Engineer: The target is a PD-(D/E)XK endonuclease-like domain-containing protein from Actinomycetota: MTLKFNAKTHRYWLDSKPIPGVTTLLGKGLPKPALPYWAAKSVAEYVADNPDGVEAFRSTGRGPMVAALKEIPWQKRDEAAVRGTDVHALAEELVHGRPVEVPEHLAGHVEGYSRWLDTFAVEPVLTERPVASRQWWYAGTFDLIARIDGETWGLDVKTSKAVYGETALQIAAYMTAEFYQDHDGAEVPLPEVQRMGVIHVTDYGTQMYPLGDRAVIDKAAATFRHVAYIAKQTDWIKGLRDLVAVLLEPPRGHAESTRRLVWAEWGLWRGHAADRSRRAHSAQSGIV

The starting design is a 64-residue minibinder: MTKPRKFLARSSAGRWWYAGAAVQEGDTARVAVRALGEPEERTFEMPASDDLIESALRYLDSLE

Modelled complex:
């Protein structure tokens, strides 16, 4: 009966069963209509700005060129993710008052966060603890629960260019989980959190963005549960489509007074394993 | 030239200080400290073999 997290795979287990993470559920269940546009724009800008790079890709052939260009948006995201991971690690040390070596490229981030901690007399209550809900079947890890000016805040540290309201769903899911796991592995009820907010850490300063009080936390948590429900239907929805992939076998024996069987164009019941799908007659590859 | 390493540390009085080695001469290092948000830099000397952060924190305790 232990919540476990593998940092390399970003996977949680509870009671020896896989349990989805809050951010995974948000990614699956909450629409991101700007994302395809952003990805396309990233490739278009690269092509416009880097003719020599494009020609280098072209010399490798069409297939490798397409693969390389498709990765351009994610290279930008990977760089941002590394910086965010570094800032989170430094922020955790700083909030506990521990000394940190200041990397040149993060000097502004470290200084701004330290000034914020001092200016608001931030008192950490809990940092970086895994949480879970058995009822709603999700897990996650929150950044910070702290007392600020006599109130208990649930806080998320963000280094991205913008702060978005859907972060409130993430924080509320953490703050309304059934328990956090302490360092001994015990399941402990979360402290009551009165407010939630984002700590936006940038190279030019740190700002706290309040996202709501307890009423907003409760509404955001309820909203998250609906998003999580939708996210969990993805595999069921895909399975509805799989019901169409059955190829009828021809009748046996030409010698019977039978007409030629004309097969419908069926793509795919060929094999494997695939899917699951377990086959009585594995003659083909699957679509998935 | 390698850039000087600097650290941000919190004194026992609760203030944030930058600390970093300014000059090393043989067995002695001269260390600079500066409170976050203030321009005044202070220096002290320590054995070059000693830990910079531990020595800086002891020095800051003597000031505060």
């Amino acid at each position: 009966m232990t919540l476990k997290f593998n940092a390399k795979t970003h996977r949680y287990w509870l009671d020896s069963k896989p349990i989805p993470g809050v951010t995974t559920l948000l990614g699956k269940g909450l629409p991101k209509p700007a994302l395809p546009y952003w990805a396309a724009k990233s490739v278009a800008e690269y092509v416009a700005d880097n003719p020599d790079g494009v020609e280098a890709f072209r010399s490798t052939g069409r297939g490798p060129m397409v693969a390389a260009l498709k990765e351009i948006p994610w290279q930008k995201r990977d760089e941002a993710a590394v910086r965010g991971t570094d800032v989170h690690a430094l922020a955790e040390e700083l909030v506990h008052g521990r000394p940190v070596e200041v990397p040149e490229h993060l000097a502004g981030h470290v200084e701004g966060y330290s000034r914020w901690l001092d200016t608001f007399a931030v008192e950490p209550v809990l940092t970086e603890r895994p949480v879970a809900s058995r009822q709603w079947w999700y897990a996650g890890t929150f950044d910070l629960i702290a007392r600020i000016d006599g109130e208990t805040w649930g806080l998320d540290v963000k280094t991205s260019k913008a702060v978005y309201g859907e972060t409130a769903l993430q924080i509320a899911a953490y703050m309304t989980a059934e328990f956090y796991q302490d360092h001994d592995g015990a399941e402990v009820p979360l402290p009551e959190v009165q407010r939630m907010g984002v700590i936006h850490v940038t190279d030019y300063g740190t700002q706290m963005y309040p996202l709501g009080d307890r009423a907003v936390i409760d509404k955001a948590a309820a909203t998250f549960r609906h998003v999580a429900y939708i996210a969990k239907q993805t595999d069921w929805i895909k399975g509805l489509r799989d019901l169409v992939a059955v190829l009828l076998e021809p009748p046996r024996g030409h010698a019977e007074s039978t007409r030629r069987l004309v097969w419908a164009e069926w793509g795919l019941w060929r094999g494997h394993a695939a899917d699951r799908s377990r086959r009585a007659h594995s003659a083909q590859s699957g679509i998935v | 030239m390698t850039k000087p390493r600097k650290f941000l540390a919190r004194s026992s009085a609760g203030r944030w200080w930058y600390a970093g080695a300014a000059v090393q001469e043989g067995d002695t290092a001269r260390v600079a400290v500066r409170a976050l948000g203030e321009p005044e830099e202070r220096t002290f000397e320590m054995p070059a073999s000693d830990d910079l952060i531990e020595s800086a924190l002891r020095y800051l305790d003597s000031l505060e």

What does the site look like?

Analyst: It combines a target loop, G97 through V102 plus E104, with the helical residues L94, V110, E111, S114, R115, L117 and D118, so hydrophobic and charged side chains are mixed. Every structure and binding effect we discuss is computed, not measured.

Engineer: The first step makes R5F in a binder loop, L8K in the first strand and V23E in the second. The starting design has no reliable placement on the target, so the old contacts are unknown. Do these changes impair binding?

Analyst: Yes, predicted binding is impaired, and the starting design stays. The variant has no reliable placement either, so contacts cannot explain the decline.

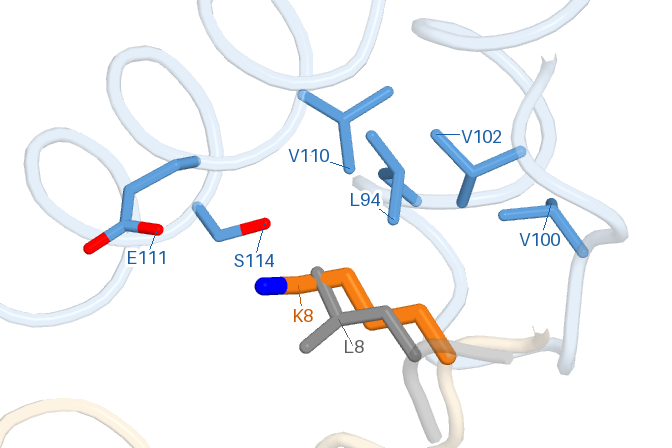
L8K near target L94, V100, V102 and V110, with the old side chain gray, the new one orange and target residues blue. Here and below, any dashes link polar atoms that lie close in one sampled model; the text goes by what most predictions agree on, which may be fewer bonds.

Engineer: Next come K6M in the loop and F7Y in the first strand, again with no known contacts. Tell me whether this variant gains or loses affinity.

Analyst: It gains predicted affinity and becomes the best design so far. A defined complex appears: binder M6 forms a backbone-to-backbone hydrogen bond with target V102, and Y7 rests against target V100 and E101. The pair may help the strand lie along the target loop, though neither change can be credited alone.

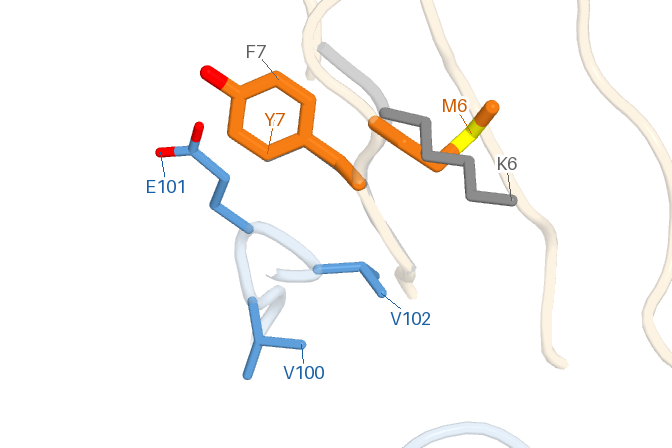
F7Y and K6M beside target V100, E101 and V102.

Engineer: Alongside Y7, binder L8 pairs its backbone with target V100 and touches V110, while I53, in the binder's helix, meets target P99. Would Y7H, L8D and I53V disrupt binding?

Analyst: Yes, modelled binding is severely disrupted, and no convincing complex remains. Putting aspartate's charge against a valine is a plausible cause, but the other changes also shrink contacting side chains.

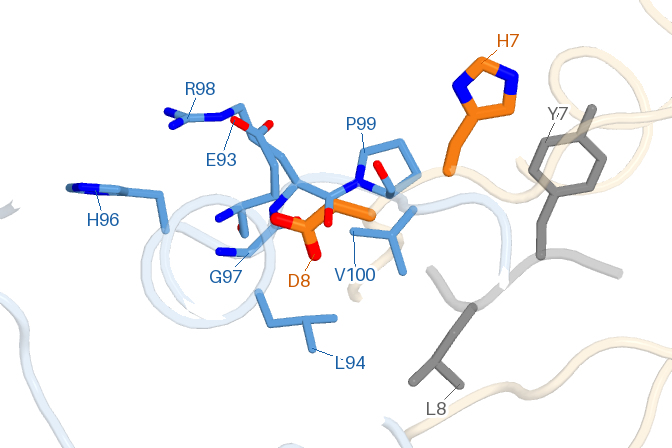
L8D and Y7H laid onto the earlier design's pose, near target L94, P99 and V100.

Engineer: Binder L36, in a loop, lies against target E111, S114 and R115. If L36Q were adopted, would it be worth keeping?

Analyst: Yes, predicted binding improves greatly, and the change is carried forward. Q36 hydrogen-bonds to E111 and S114 while still lying against E111 and R115. Binder W16 also gains a hydrogen bond to the backbone of target S114. This face of the helix is polar, so an amide probably satisfies groups that leucine can only cover.

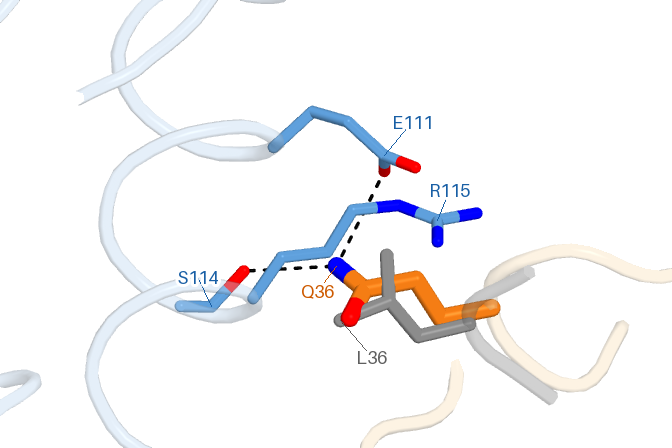
L36Q beside target E111, S114 and R115.

Engineer: The next step changes that glutamine, along with binder M6, which sits against target V102, and Y7, against target V100 and E101. Is the interaction likely to be reinforced by M6F, Y7L and Q36K?

Analyst: No, it is predicted to be badly undermined, with no dependable binding mode. Lysine cannot accept hydrogen bonds as glutamine does, and leucine lacks tyrosine's flat ring. Any of the three changes could be responsible.

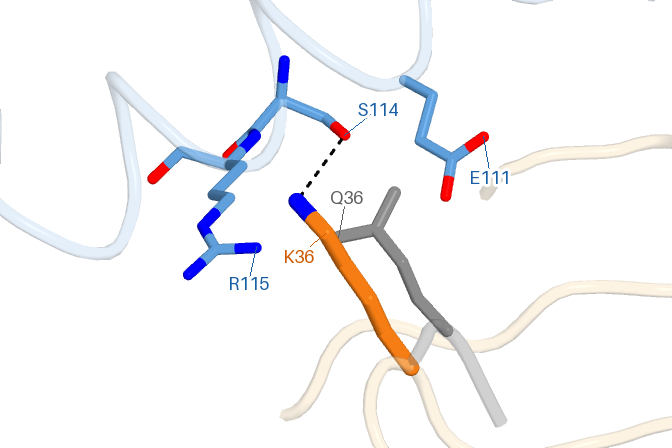
Q36K with target E111, S114 and R115.

Engineer: Binder Y18, in the second strand, touches target V102 and hydrogen-bonds to E111. Rate Y18K as a modification.

Analyst: Very harmful, by the prediction. The binder no longer has a clear position. Lysine might seem a natural partner for glutamate, but tyrosine apparently does two jobs, covering the valine with its ring and presenting a hydroxyl to E111.

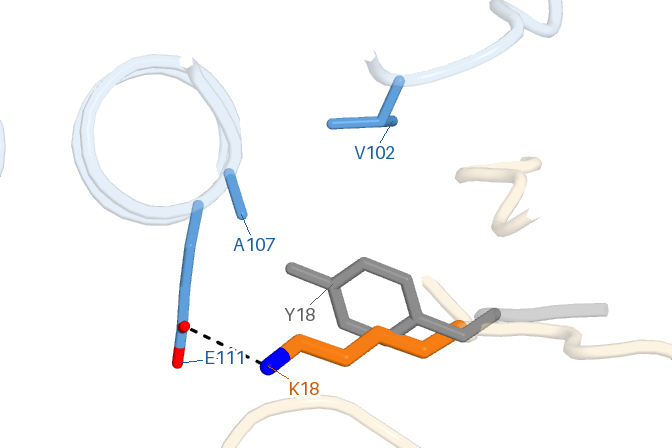
Y18K near target V102, A107 and E111.

Engineer: Binder A9, in the first strand, and I53 both touch target P99, and Q36 bonds to the target helix. Do A9G, Q36D and I53L impair binding?

Analyst: Yes, computed binding is heavily impaired, and the placement becomes uncertain. Aspartate may repel target E111, and glycine may loosen the strand, but these effects cannot be separated from that of I53L.

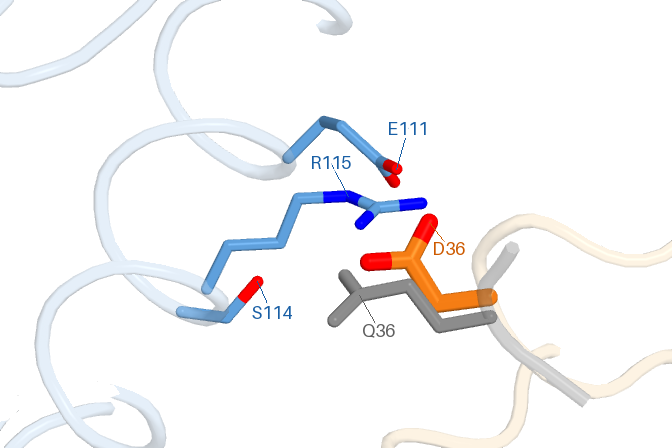
Q36D laid onto the earlier design's pose, beside target E111, S114 and R115.

Engineer: Now L8Y, R10K and Q36Y. Binder R10, in the first strand, forms a salt bridge with target D118; L8 meets target V100 and V110, and Q36 the polar helix face. Tell me whether affinity rises or falls.

Analyst: Expected affinity falls sharply, and no trustworthy complex emerges. The two tyrosines may crowd the helix. Lysine keeps arginine's charge but lacks its reach and forked hydrogen-bonding group, which could also matter.

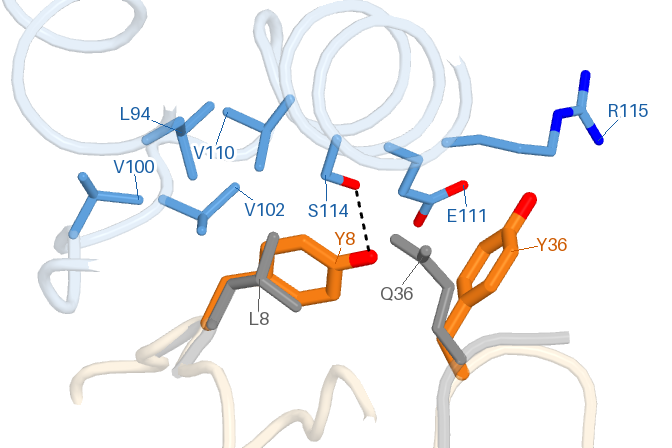
L8Y and Q36Y among target V100, V110, E111, S114 and R115.

Engineer: Binder R5, in the loop before the first strand, makes a salt bridge with target E101. Would R5Y disrupt binding?

Analyst: Yes, predicted binding is strongly disrupted. Y5 only grazes target V102, the salt bridge is gone, and binder M6 loses its packing against V102. The charge pair probably helps hold this loop against the target.

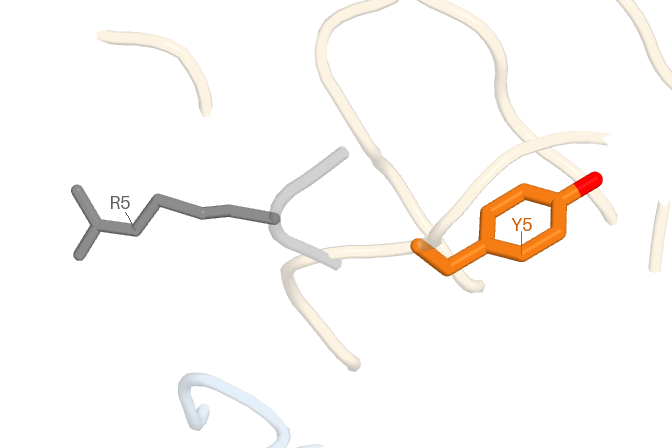
R5Y, with the old binder laid onto the new pose and no target residue close enough to draw.

Engineer: Binder A9 touches target P99, whereas V23 in the second strand and A56 in the helix make no lasting target contact. If A9I, V23S and A56S were adopted, would they be worth keeping?

Analyst: Yes, modelled binding improves, and all three join the best design so far. I9 still meets P99, neither serine steadily touches the target, and binder R10 gains contact with target G97. Isoleucine suits strands and offers proline more hydrophobic surface, a plausible explanation, although no variant isolates it.

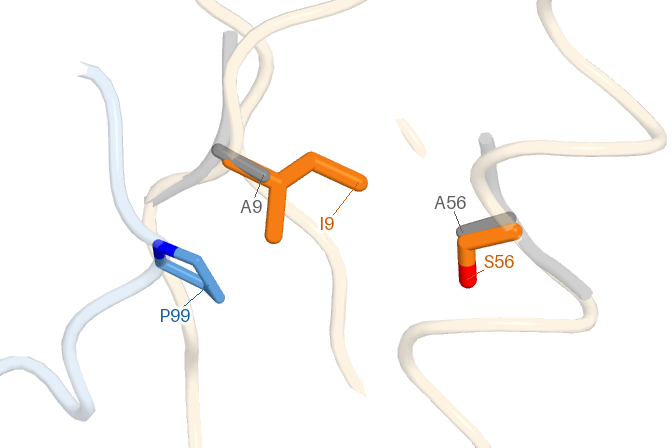
A9I and A56S, shown with target P99.

Engineer: Back to binder Y7 on target V100 and E101, L8 on V100 and V110, and Q36 on E111, S114 and R115. Is the interaction likely to be reinforced by Y7W, L8I and Q36A?

Analyst: No, the prediction is much weaker binding. W7 adds target P99, I8 adds packing against target V100 and V102, and the backbone of binder G37 bonds to E111. But A36 merely brushes the helix, and binder R10 leaves G97. Losing glutamine's hydrogen bonds may outweigh the extra contacts.

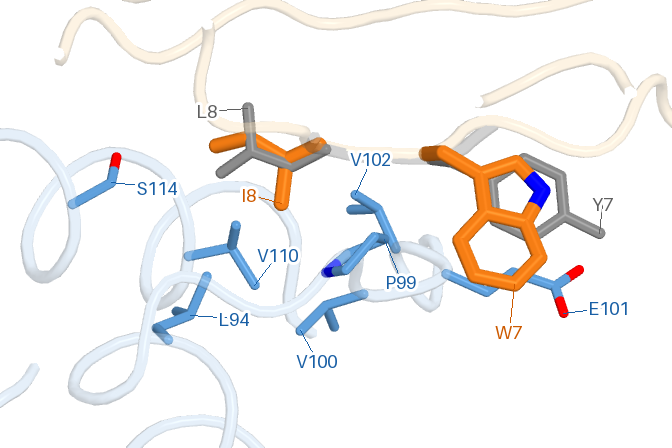
L8I and Y7W near target P99, V100, E101, V102 and V110.

Engineer: Binder W16, in the second strand, lies against target L94, G97 and S114 and hydrogen-bonds to D118. R10 also engages G97 and D118, while Y18 spans target V102 and E111. Rate R10N, W16F and Y18T together.

Analyst: Most likely very harmful, as the computed complex loses its definition. Asparagine has no charge, phenylalanine has no ring NH to donate, and threonine is far shorter than tyrosine. Links to both target acids are probably lost together.

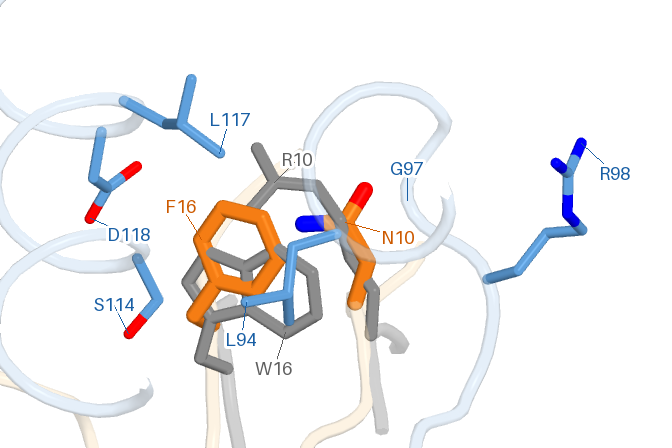
W16F and R10N beside target L94, G97, S114 and D118.

Engineer: Another step replaces the same two partners of target D118, plus binder M6 on target V102. Do M6I, R10N and W16M impair binding?

Analyst: Yes, predicted binding drops steeply, again without a reliable placement. Binder Y18 is present this time, so keeping it is not enough. Methionine is hydrophobic but offers neither tryptophan's broad face nor its hydrogen-bond donor, which may contribute.

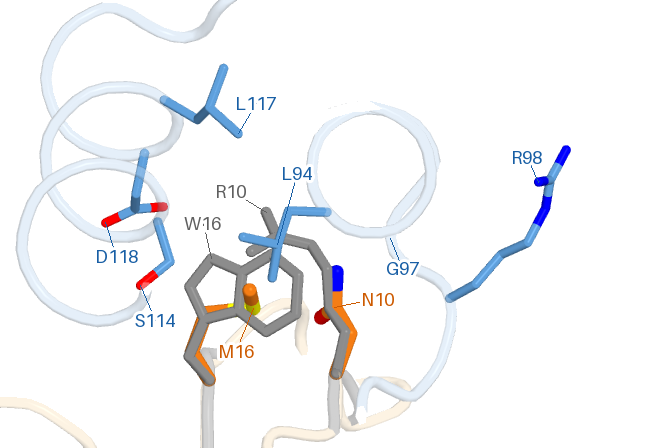
W16M and R10N with target L94, G97, L117 and D118.

Engineer: Binder M6 both touches target V102 and pairs with its backbone, and I53 rests on target P99. Tell me whether the variant with M6L and I53R gains or loses affinity.

Analyst: It loses predicted affinity. L6 keeps both interactions with V102, and R53 still touches P99, so the contacts do not explain the loss or show which change causes it.

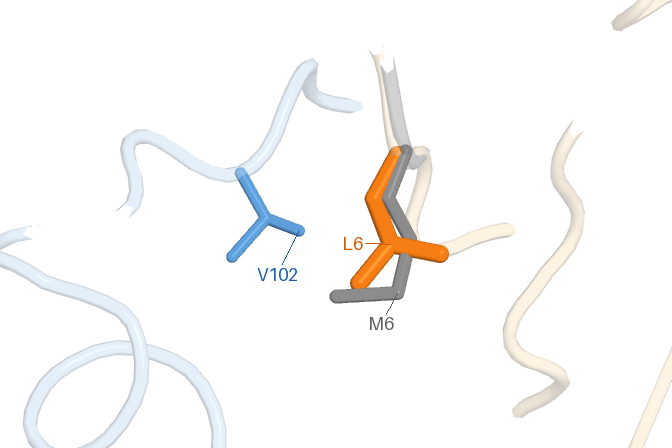
M6L beside target V102.

Engineer: Binder Y7 covers target V100 and E101, and W16 reaches target L94, G97, S114 and D118. Would Y7N and W16S disrupt binding?

Analyst: Yes, modelled binding suffers greatly. S16 hydrogen-bonds to S114 and D118 but lacks tryptophan's packing, and N7 only skims the target loop. Binder M6 and R10 also lose their packing against target V102 and G97, respectively. Hydrogen bonds alone seem unable to replace the two aromatic surfaces.

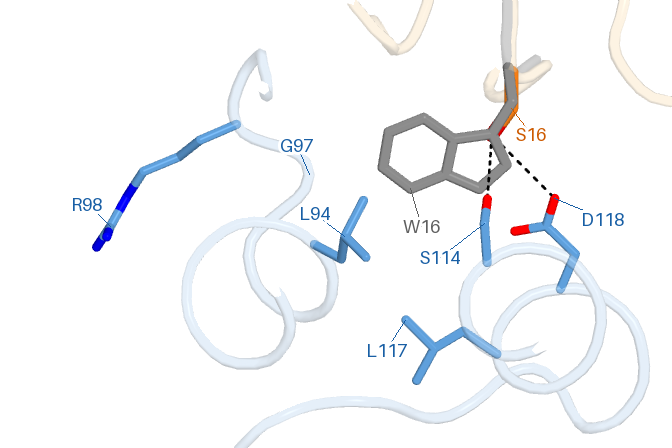
W16S among target L94, G97, S114 and D118.

Engineer: Take binder I53 on its own, in the helix against target P99. If I53F were adopted, would it be worth keeping?

Analyst: No, computed binding declines sharply. F53 still touches P99, so the contacts give no explanation. Aromatic rings often suit proline, but this position may depend on isoleucine's particular shape.

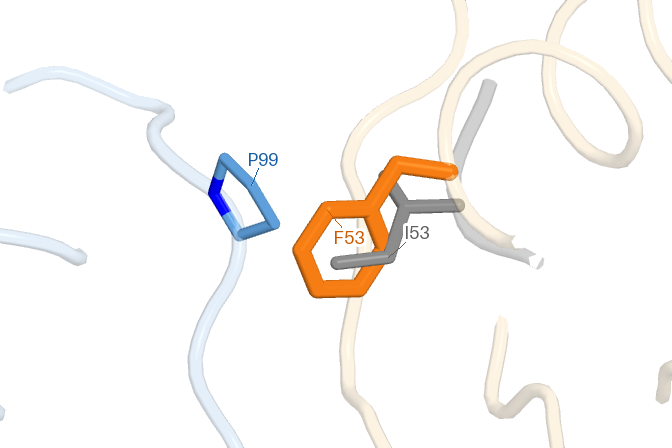
I53F next to target P99.

Engineer: Binder M6 and L8 pair their backbones with target V102 and V100, and their side chains meet V102 and V110. Is the interaction likely to be reinforced by M6S and L8W?

Analyst: No, it is expected to be greatly weakened. Both backbone bonds survive, and W8 touches target V110, E111 and S114, hydrogen-bonding to the serine. However, S6 no longer packs against V102, binder R10 leaves target G97, and the hydrogen bonds from binder W16 to D118 and Q36 to E111 disappear. The bulky ring may make its contacts by displacing its neighbours.

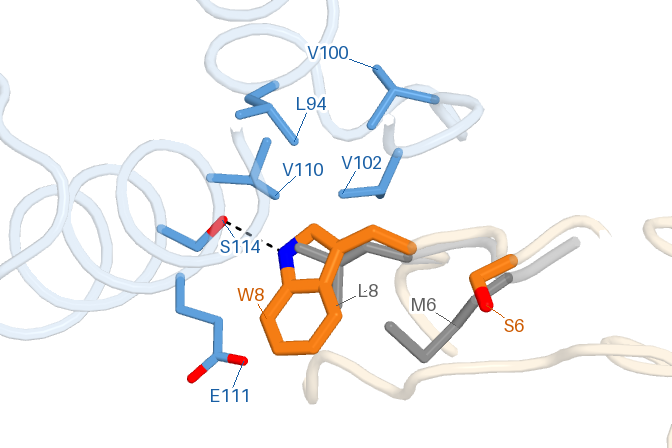
L8W and M6S near target V100, V102, V110, E111 and S114.

Engineer: Which design is best overall?

Analyst: The one carrying K6M, F7Y, A9I, V23S, L36Q and A56S: MTKPRMYLIRSSAGRWWYAGAASQEGDTARVAVRAQGEPEERTFEMPASDDLIESSLRYLDSLE

It is predicted to bind far better than the start, with a confidently modelled interface.

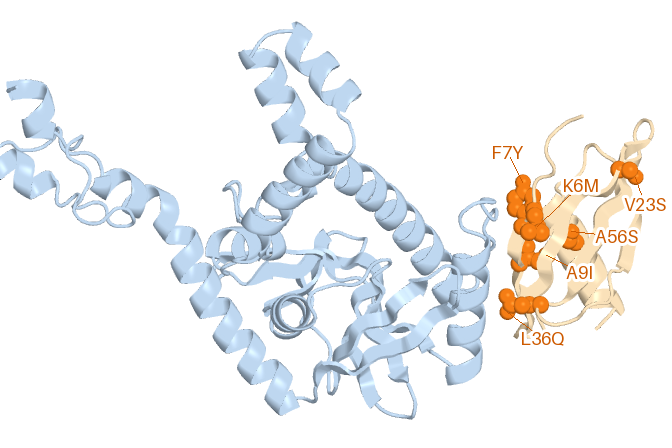
The whole final complex, with the target pale blue, the binder pale orange and side chains that differ from the start as orange spheres.

Engineer: What does this target want from a binder?

Analyst: The predictions favor backbone pairing with the target loop, from binder positions 6 and 8 to V102 and V100. Around it they favor fitted, largely hydrophobic side chains: M6 on target V102, Y7 on V100 and E101, L8 on V110, and I9 and I53 on P99. Binder W16 and Y18 supply rings that both pack and hydrogen-bond, to target D118 and E111 respectively, while the neutral amide of Q36 suits E111 and S114. Positive binder residues K3, R5 and R10 pair with target E104, E101 and D118, although K3 is never varied.

The predictions argue against removing the charge at binder position 5, trading Y18 for lysine or putting phenylalanine at 53. Less directly, since the changes come in groups, they discourage charge or bulk at 8, smaller residues at 7 and 16, and replacing R10 or Q36. They favor preserving this network over adding contacts at its expense.